# Shaping a nanobody against an antibiotic biosynthesis monooxygenase

The target was an antibiotic biosynthesis monooxygenase from Bacteroidota.

Target sequence: MFAAVYSFKVKEGRDDEFIKAWRELTQFIYSFEGSLGSRLHHEGNGTYLAYAQWPNEEVYDKAGDNLPDEADEWRTLMRDACISITTLHKLELIDDLLKDKPSKKADQ

Starting nanobody, numbered sequentially along its chain: QVQLAESGGGLVQPGGSLRLSCSASGGTKSMTNAGWYRQAPGKQRELVASISAGSSAKTNYADSVKGRFTISRDNVEKRVYLEMNNLKPEDTAVYYCNALIGIEMYWGQGTQVTVSS

The predicted pose of the binder on its target:
């Protein structure tokens, strides 16, 4: 399994538009490009990180060419809402020790 | 390593024409949503023209360039162009290509356009 970590720096006041565009575009990527899914995280101060899973790097490298025209609106909105969009890391999964339901012990 | 490169800048007299070209290298993915921005000395970078992905590509232009500039895409050559006609001294700036490749946003290093007699 391959994963990519993206960083999004969002223009002041555009966070809601960015989150909507990210959500819509990610669903197209999931449906048409073979993604295994993604999680969006807010790091603070207009910075967001996404952890995206793929079957392998070859599927990831070919992604983006198979999206339908309906995705163009969301690509445009995401570009316009962001100062920058960069890939921070490309990762190969070595070992997976996640539980089915995350622990909440930090609340104690 | 993916990079965008601009070409076609230079010195031109008022009323002249230039064609800027932007290409991507170093990767396997296509450029999608792209645009041309410009920055004159002491000014903020501004959008000049943009073009969306897809077969029915939507274009948008700054008011100051409508009717004079045309953005286009060549999917065979994998390039984005800015055709600039009837150039004016106020068009003098560094012109930057910006595009999405996959989800990532890239900027070129810029090409100088100078409109002067």
């Amino acid at each position: 399994m391959f994963a990519a970590v993206y960083s999004f720096k969002v223009k002041e006041g555009r966070d809601d538009e960015f989150i909507k565009a990210w959500r819509e575009l990610t669903q197209f990527i999931y449906s048409f490009e073979g993604s295994l899914g993604s999680r969006l995280h807010h790091e603070g101060n207009g910075t967001y990180l996404a952890y995206a899973q793929w079957p392998n790097e070859e599927v990831y490298d070919k992604a983006g060419d198979n999206l339908p025209d309906e995705a163009d609106e969301w690509r445009t909105l995401m570009r316009d809402a962001c100062i920058s969009i960069t890939t921070l890391h490309k990762l190969e999964l070595i070992d997976d020790l996640l539980k089915d339901k995350p622990s909440k012990k930090a609340d104690q | 390593q993916v990079q965008l490169a601009e070409s076609g800048g230079g010195l031109v007299q008022p009323g002249g024409s230039l064609r800027l070209s932007c290409s991507a290298s170093g990767g396997t993915k296509s450029m999608t949503n792209a645009g041309w921005y410009r920055q004159a000395p002491g000014k903020q970078r501004e959008l000049v023209a943009s073009i969306s992905a897809g077969s029915s590509a939507k274009t948008n232009y700054a008011d100051s360039v409508k009717g004079r500039f045309t953005i286009s895409r060549d999917n065979v050559e994998k390039r984005v162009y800015l055709e600039m006609n009837n150039l004016k001294p106020e068009d003098t700036a560094v012109y930057y290509c910006n595009a999405l490749i996959g989800i990532e946003m890239y900027w070129g290093q810029g090409t100088q356009v100078t409109v002067s007699s």

All structures and binding outcomes here were computed by a structure prediction model, and none was measured experimentally.

## The CDR3 and CDR2 contacts

The first variant combined N98W and L100Q in the binder's CDR3. N98 had grazed target R79, while L100 had rested against target R75 and R79. Predicted affinity fell sharply, and the starting design remained the parent. No reliable binding pose emerged, so neither swap could be singled out.

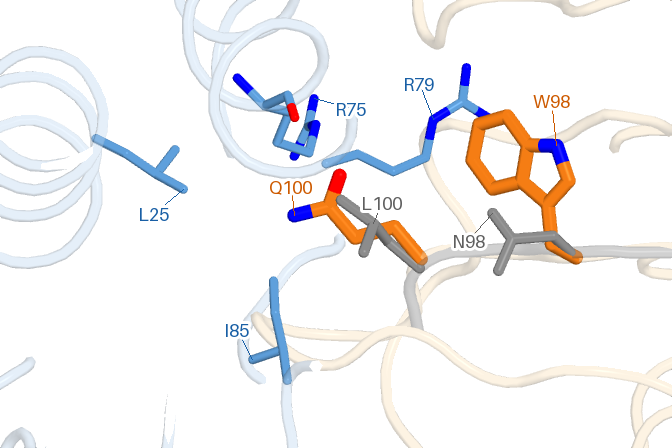
L100Q and N98W, overlaid on the parent's pose near target L25, R75, R79 and I85, with old side chains gray, new ones orange and target residues blue. Only one of the repeated predictions is pictured each time, with dashes for its possible hydrogen bonds; the text counts only contacts that most of the models share.

Next came A53R in CDR2 with M105L in CDR3. A53 had lain just within reach of target D72 and R75. M105 had packed against target R79, C82 and I85, sharing a backbone hydrogen bond with I85. Predicted affinity rose, and this variant became the parent.

R53 formed a salt bridge with target D65 and hydrogen bonds to the backbone of target G64 and D65, although it sat near the like charge of target R75. L105 kept the backbone bond and nestled against target C82, S84 and I85. Nearby, binder N33 traded its hydrogen bond to target R75 for one to R79, and framework Y37 bonded to target D80. Either the charge pairing or leucine's fit could have supplied the gain.

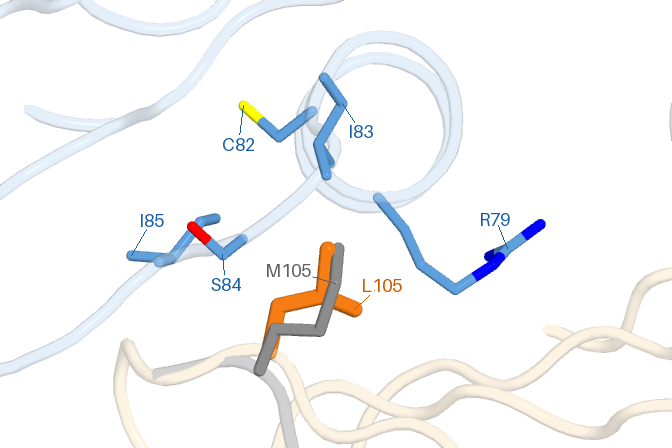
M105L beside target R79, C82, I83, S84 and I85.

N98S and A99I changed adjacent CDR3 residues. In the new parent, N98 both packed against and hydrogen-bonded to target R79, which A99 only brushed. The modelled interface deteriorated badly, leaving no dependable pose. Serine may have been too short to reach the arginine, or isoleucine too bulky beside it.

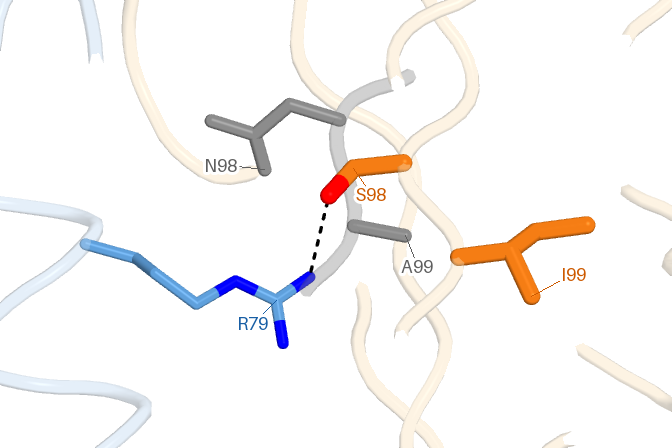
N98S and A99I near target R79.

G54S added a small polar side chain in CDR2, where glycine had made marginal contact with target D69 and D72. Predicted affinity was essentially unchanged, and the parent was kept. S54 leaned on target D69, apparently to little effect.

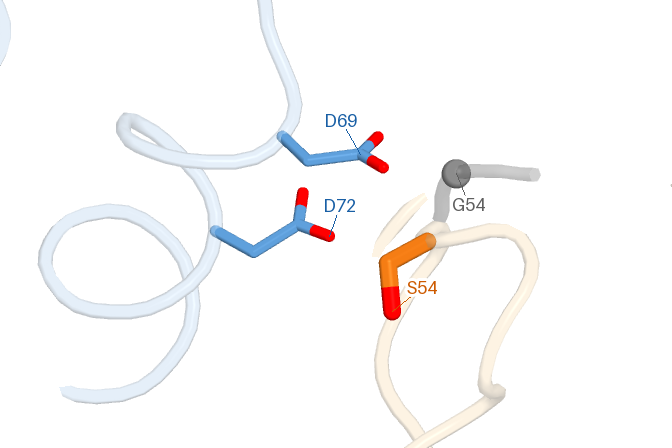
G54S with target D69 and D72.

Another variant paired N98R with L105V, replacing the asparagine that held target R79 and the leucine that covered target C82, S84 and I85. Predicted affinity was far lower, and the binder could not be placed with confidence. Arginine might have repelled target R79, while the shorter, branched valine might have fitted its site poorly.

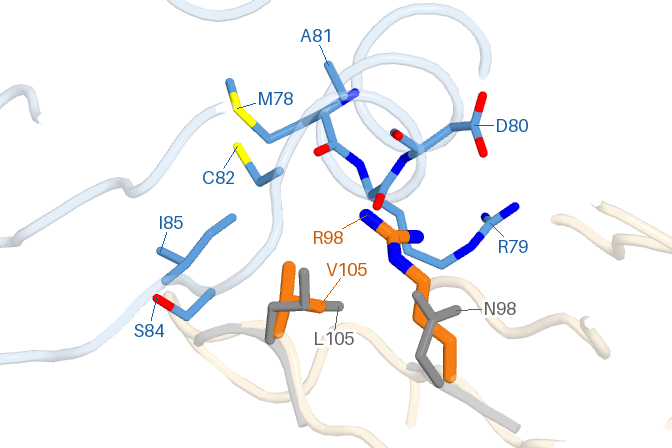
L105V and N98R, overlaid on the parent's pose near target R79, D80, C82, S84 and I85.

## CDR1 and the target helix around D72

M31I altered a CDR1 residue that had no persistent contact with the target. The modelled interface improved, and the swap was carried forward. I31 made no lasting contact either, but binder N33 now packed against target R79. An indirect effect on the loop's shape was plausible, though the contacts did not establish one.

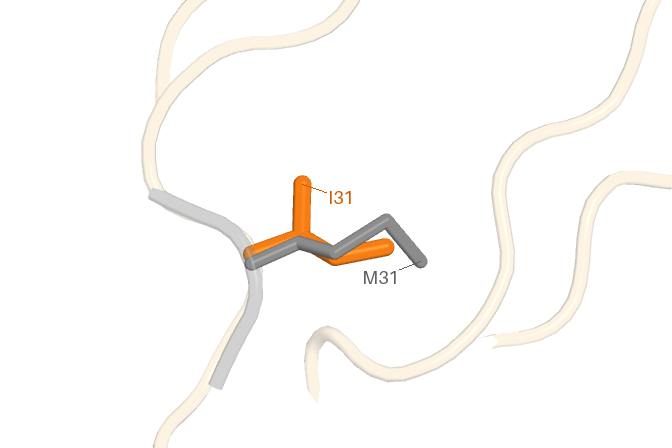
M31I, with no target residue near enough to draw.

G35S in CDR1 was tried with S52R in CDR2. G35 had skimmed target R79, and S52 had sat against target D72. Predicted affinity fell steeply, with no trustworthy pose to inspect. Both swaps added bulk facing the target helix, so crowding was a possible cause.

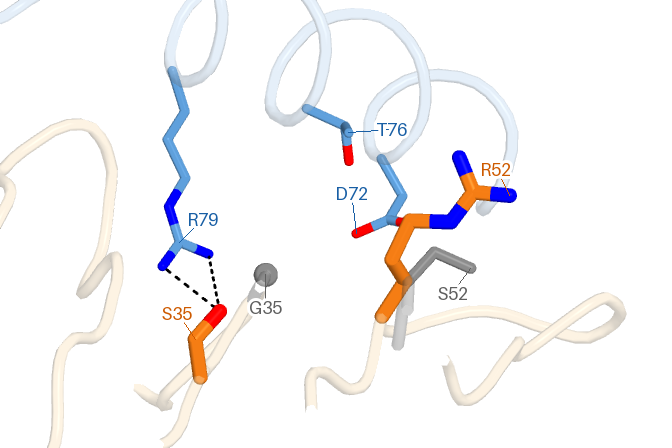
S52R and G35S near target D72, T76 and R79.

T32N and L100W changed two residues that had lain against target R75, with L100 also reaching target R79. The result was a much lower predicted affinity. N32 hydrogen-bonded to target R75, and W100 contacted target R75, M78 and I85, but the pose shifted. Binder R53 lost its salt bridge to target D65, and binder I103 left target Y6. The large indole may have displaced the nanobody, although its effect was not separated from that of T32N.

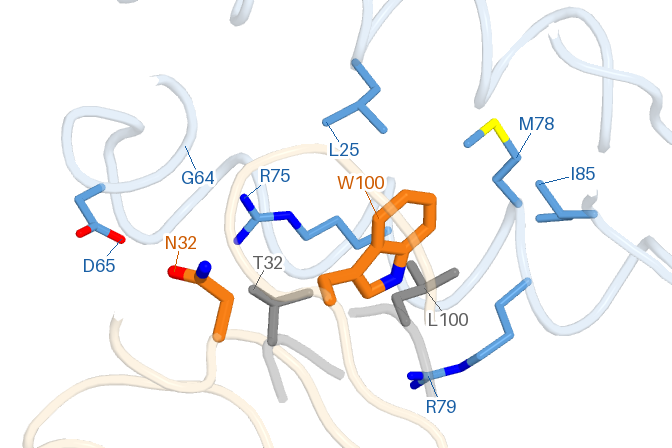
L100W and T32N among target residues including D65, R75, M78, R79 and I85.

S52K and A99D introduced charges where serine had met target D72 and alanine had grazed target R79. The modelled interface deteriorated severely. K52 did form a salt bridge with target D72, and the backbone of D99 bonded to target R79. However, binder T32 lost its packing against target R75, and binder N33 lost its hold on target T76. The new polar contacts seemed to come at the expense of CDR1's fit.

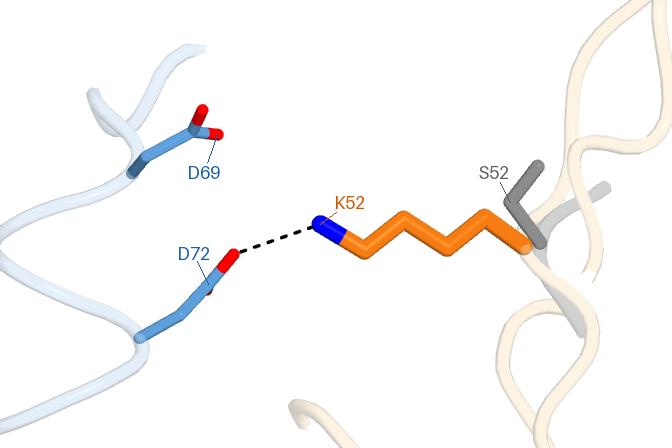
S52K near target D69 and D72, with the parent overlaid on the variant's pose.

S52R was then made alone, again replacing the serine beside target D72. Predicted affinity fell far below the parent's, and no convincing pose was found. Arginine here was therefore damaging even without G35S.

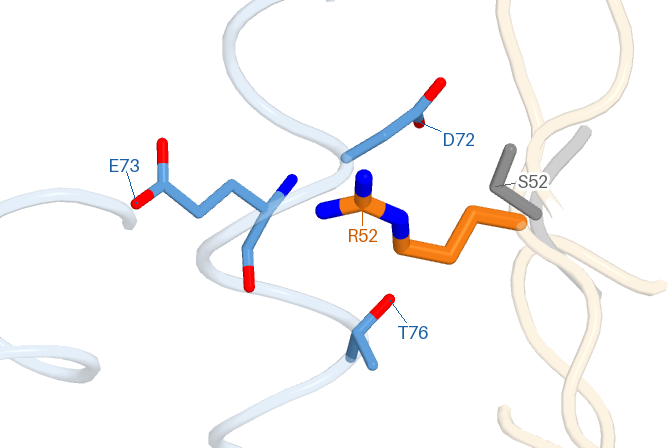
S52R, overlaid on the parent's pose near target D72, E73 and T76.

S52K likewise changed only that contact with target D72. Predicted affinity was again much lower, and the binder's placement was uncertain. Both long, positive side chains had failed opposite an acidic partner, suggesting that space mattered more here than complementary charge.

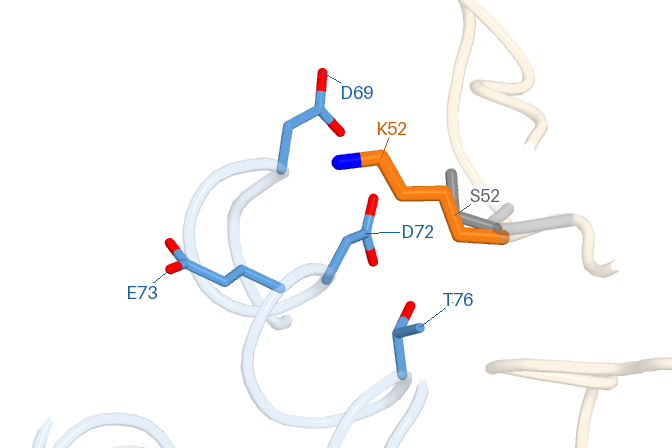
S52K, overlaid on the parent's pose near target D69, D72, E73 and T76.

## The target strand at I85 and the region around D61

L105I exchanged isomers at the CDR3 position that packed against target C82, S84 and I85 and bonded to the I85 backbone. Predicted affinity fell heavily, and no credible pose remained. Isoleucine, like the valine tried earlier, branches at the beta carbon, whereas leucine and methionine do not. Bulk so close to the main chain may have obstructed pairing with the target strand.

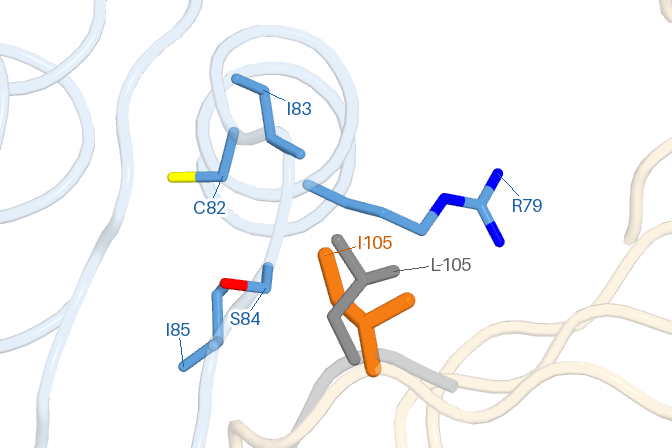
L105I beside target R79, C82, I83, S84 and I85.

K29L replaced a CDR1 lysine that had rested on target D61 and hydrogen-bonded to the backbone of target D61 and A63. Predicted affinity held about level, so the parent kept its lysine. L29 packed against target K62, and the backbone of binder S30 gained a bond to target D65. Such contacts may have offset the lost ones.

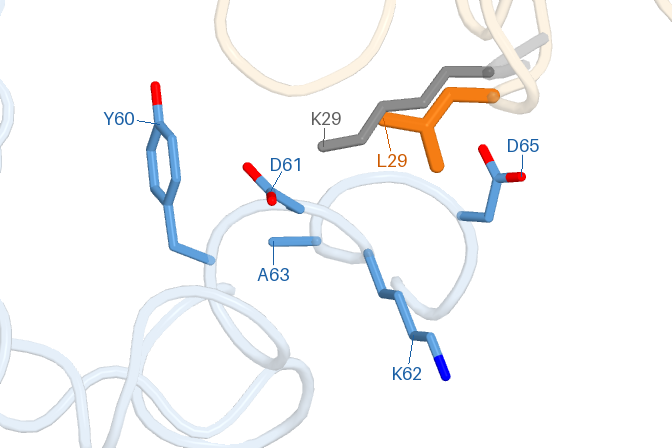
K29L with target Y60, D61, K62, A63 and D65.

## The helical face from D69 to R79

S52G removed the side chain that had sat against target D72. Predicted affinity was higher, and the variant became the parent. G52 itself scarcely reached target D72, but binder N33 and the backbone of binder R53 both gained hydrogen bonds to it, while N33 gave up its packing against target R79. Glycine probably made room for its neighbours to engage the aspartate, which would also account for the results with lysine and arginine.

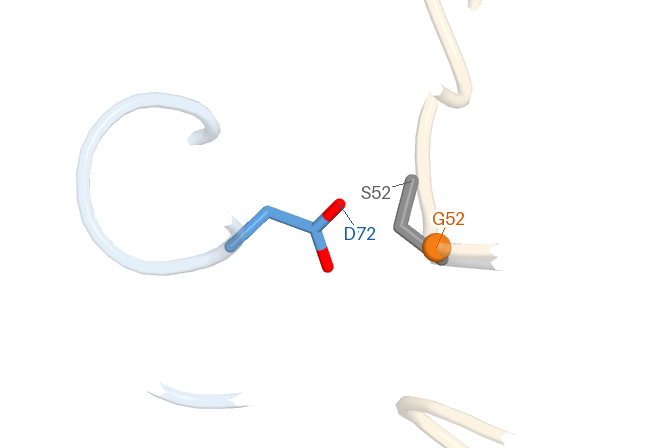
S52G opposite target D72.

L100F put an aromatic ring where leucine had lain against target R75 and R79. A large fall in predicted affinity followed. F100 retained both partners, but binder I103 moved from target Y6 to target W54, Y60 and A63. Binder E104 also lost its bond to the backbone of target T87, and binder N33 its packing against target T76. As with tryptophan, fitting the ring appeared to disturb contacts elsewhere.

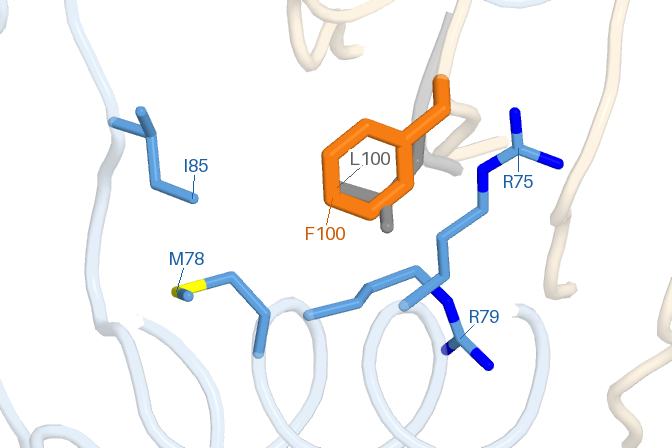
L100F among target R75, M78, R79 and I85.

N98A removed the amide that had packed against and hydrogen-bonded to target R79. The modelled interface deteriorated greatly, and no reliable pose survived. This single swap showed that N98 mattered in its own right. Together with the paired swaps to tryptophan, serine and arginine, it suggested a need for both asparagine's size and its ability to accept a hydrogen bond.

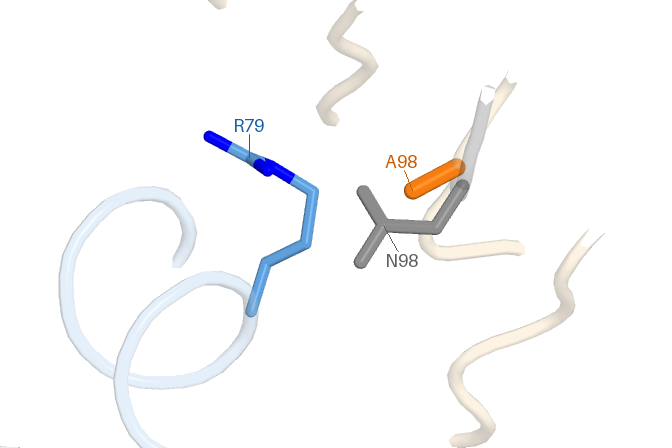
N98A, overlaid on the parent's pose beside target R79.

S56N enlarged a CDR2 residue that had only brushed target D69. Predicted affinity hardly moved, and the swap was not kept. N56 stayed at the fringe of target D69, and although binder N33 regained packing against target R79, no clear benefit followed.

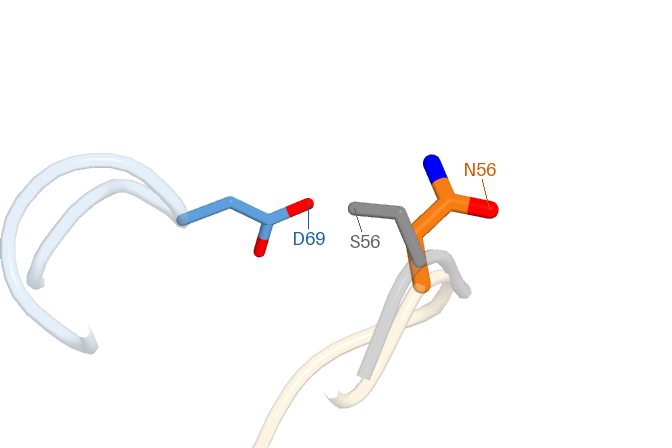
S56N near target D69.

## The interface as a whole

The best design carried M31I, S52G, A53R and M105L, and its predicted affinity was far higher than that of the starting nanobody.

Final sequence: QVQLAESGGGLVQPGGSLRLSCSASGGTKSITNAGWYRQAPGKQRELVASIGRGSSAKTNYADSVKGRFTISRDNVEKRVYLEMNNLKPEDTAVYYCNALIGIELYWGQGTQVTVSS

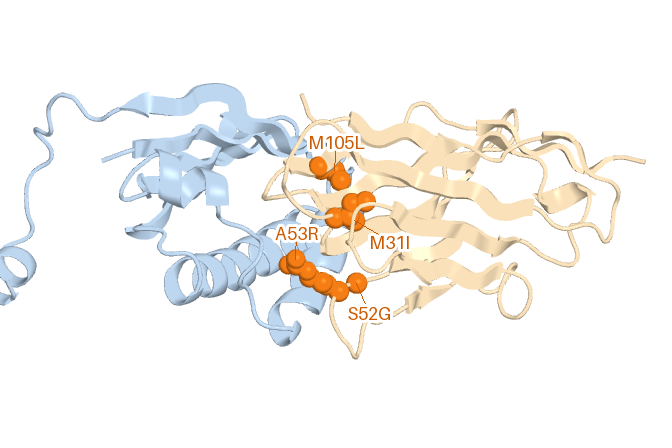
The final complex, with the target pale blue, the binder pale orange and the side chains that differ from the start shown as orange spheres.

The predictions favored a binder that gripped the target's helix and neighbouring strand together. On the helix, binder N33 hydrogen-bonded to target D72, T76 and R79, binder Y37 to target R79 and D80, and binder N98 to target R79. Binder T32 and L100 supplied packing against target R75. Along the strand, binder L105 paired with target I85, E104 bonded to target T87 and W107 to the backbone of target I83, while I103 rested on target Y6. At the target's loop, binder R53 paired with D65.

The preferred binder side chains were asparagine at 98, leucine at 100, glycine at 52 and, apparently indirectly, isoleucine at 31. Arginine at 53 and leucine at 105 were favored as a pair, while positions 29, 54 and 56 tolerated the swaps tried. The models argued against replacing N98, and against long positive side chains at 52, aromatic rings at 100 and beta branching at 105.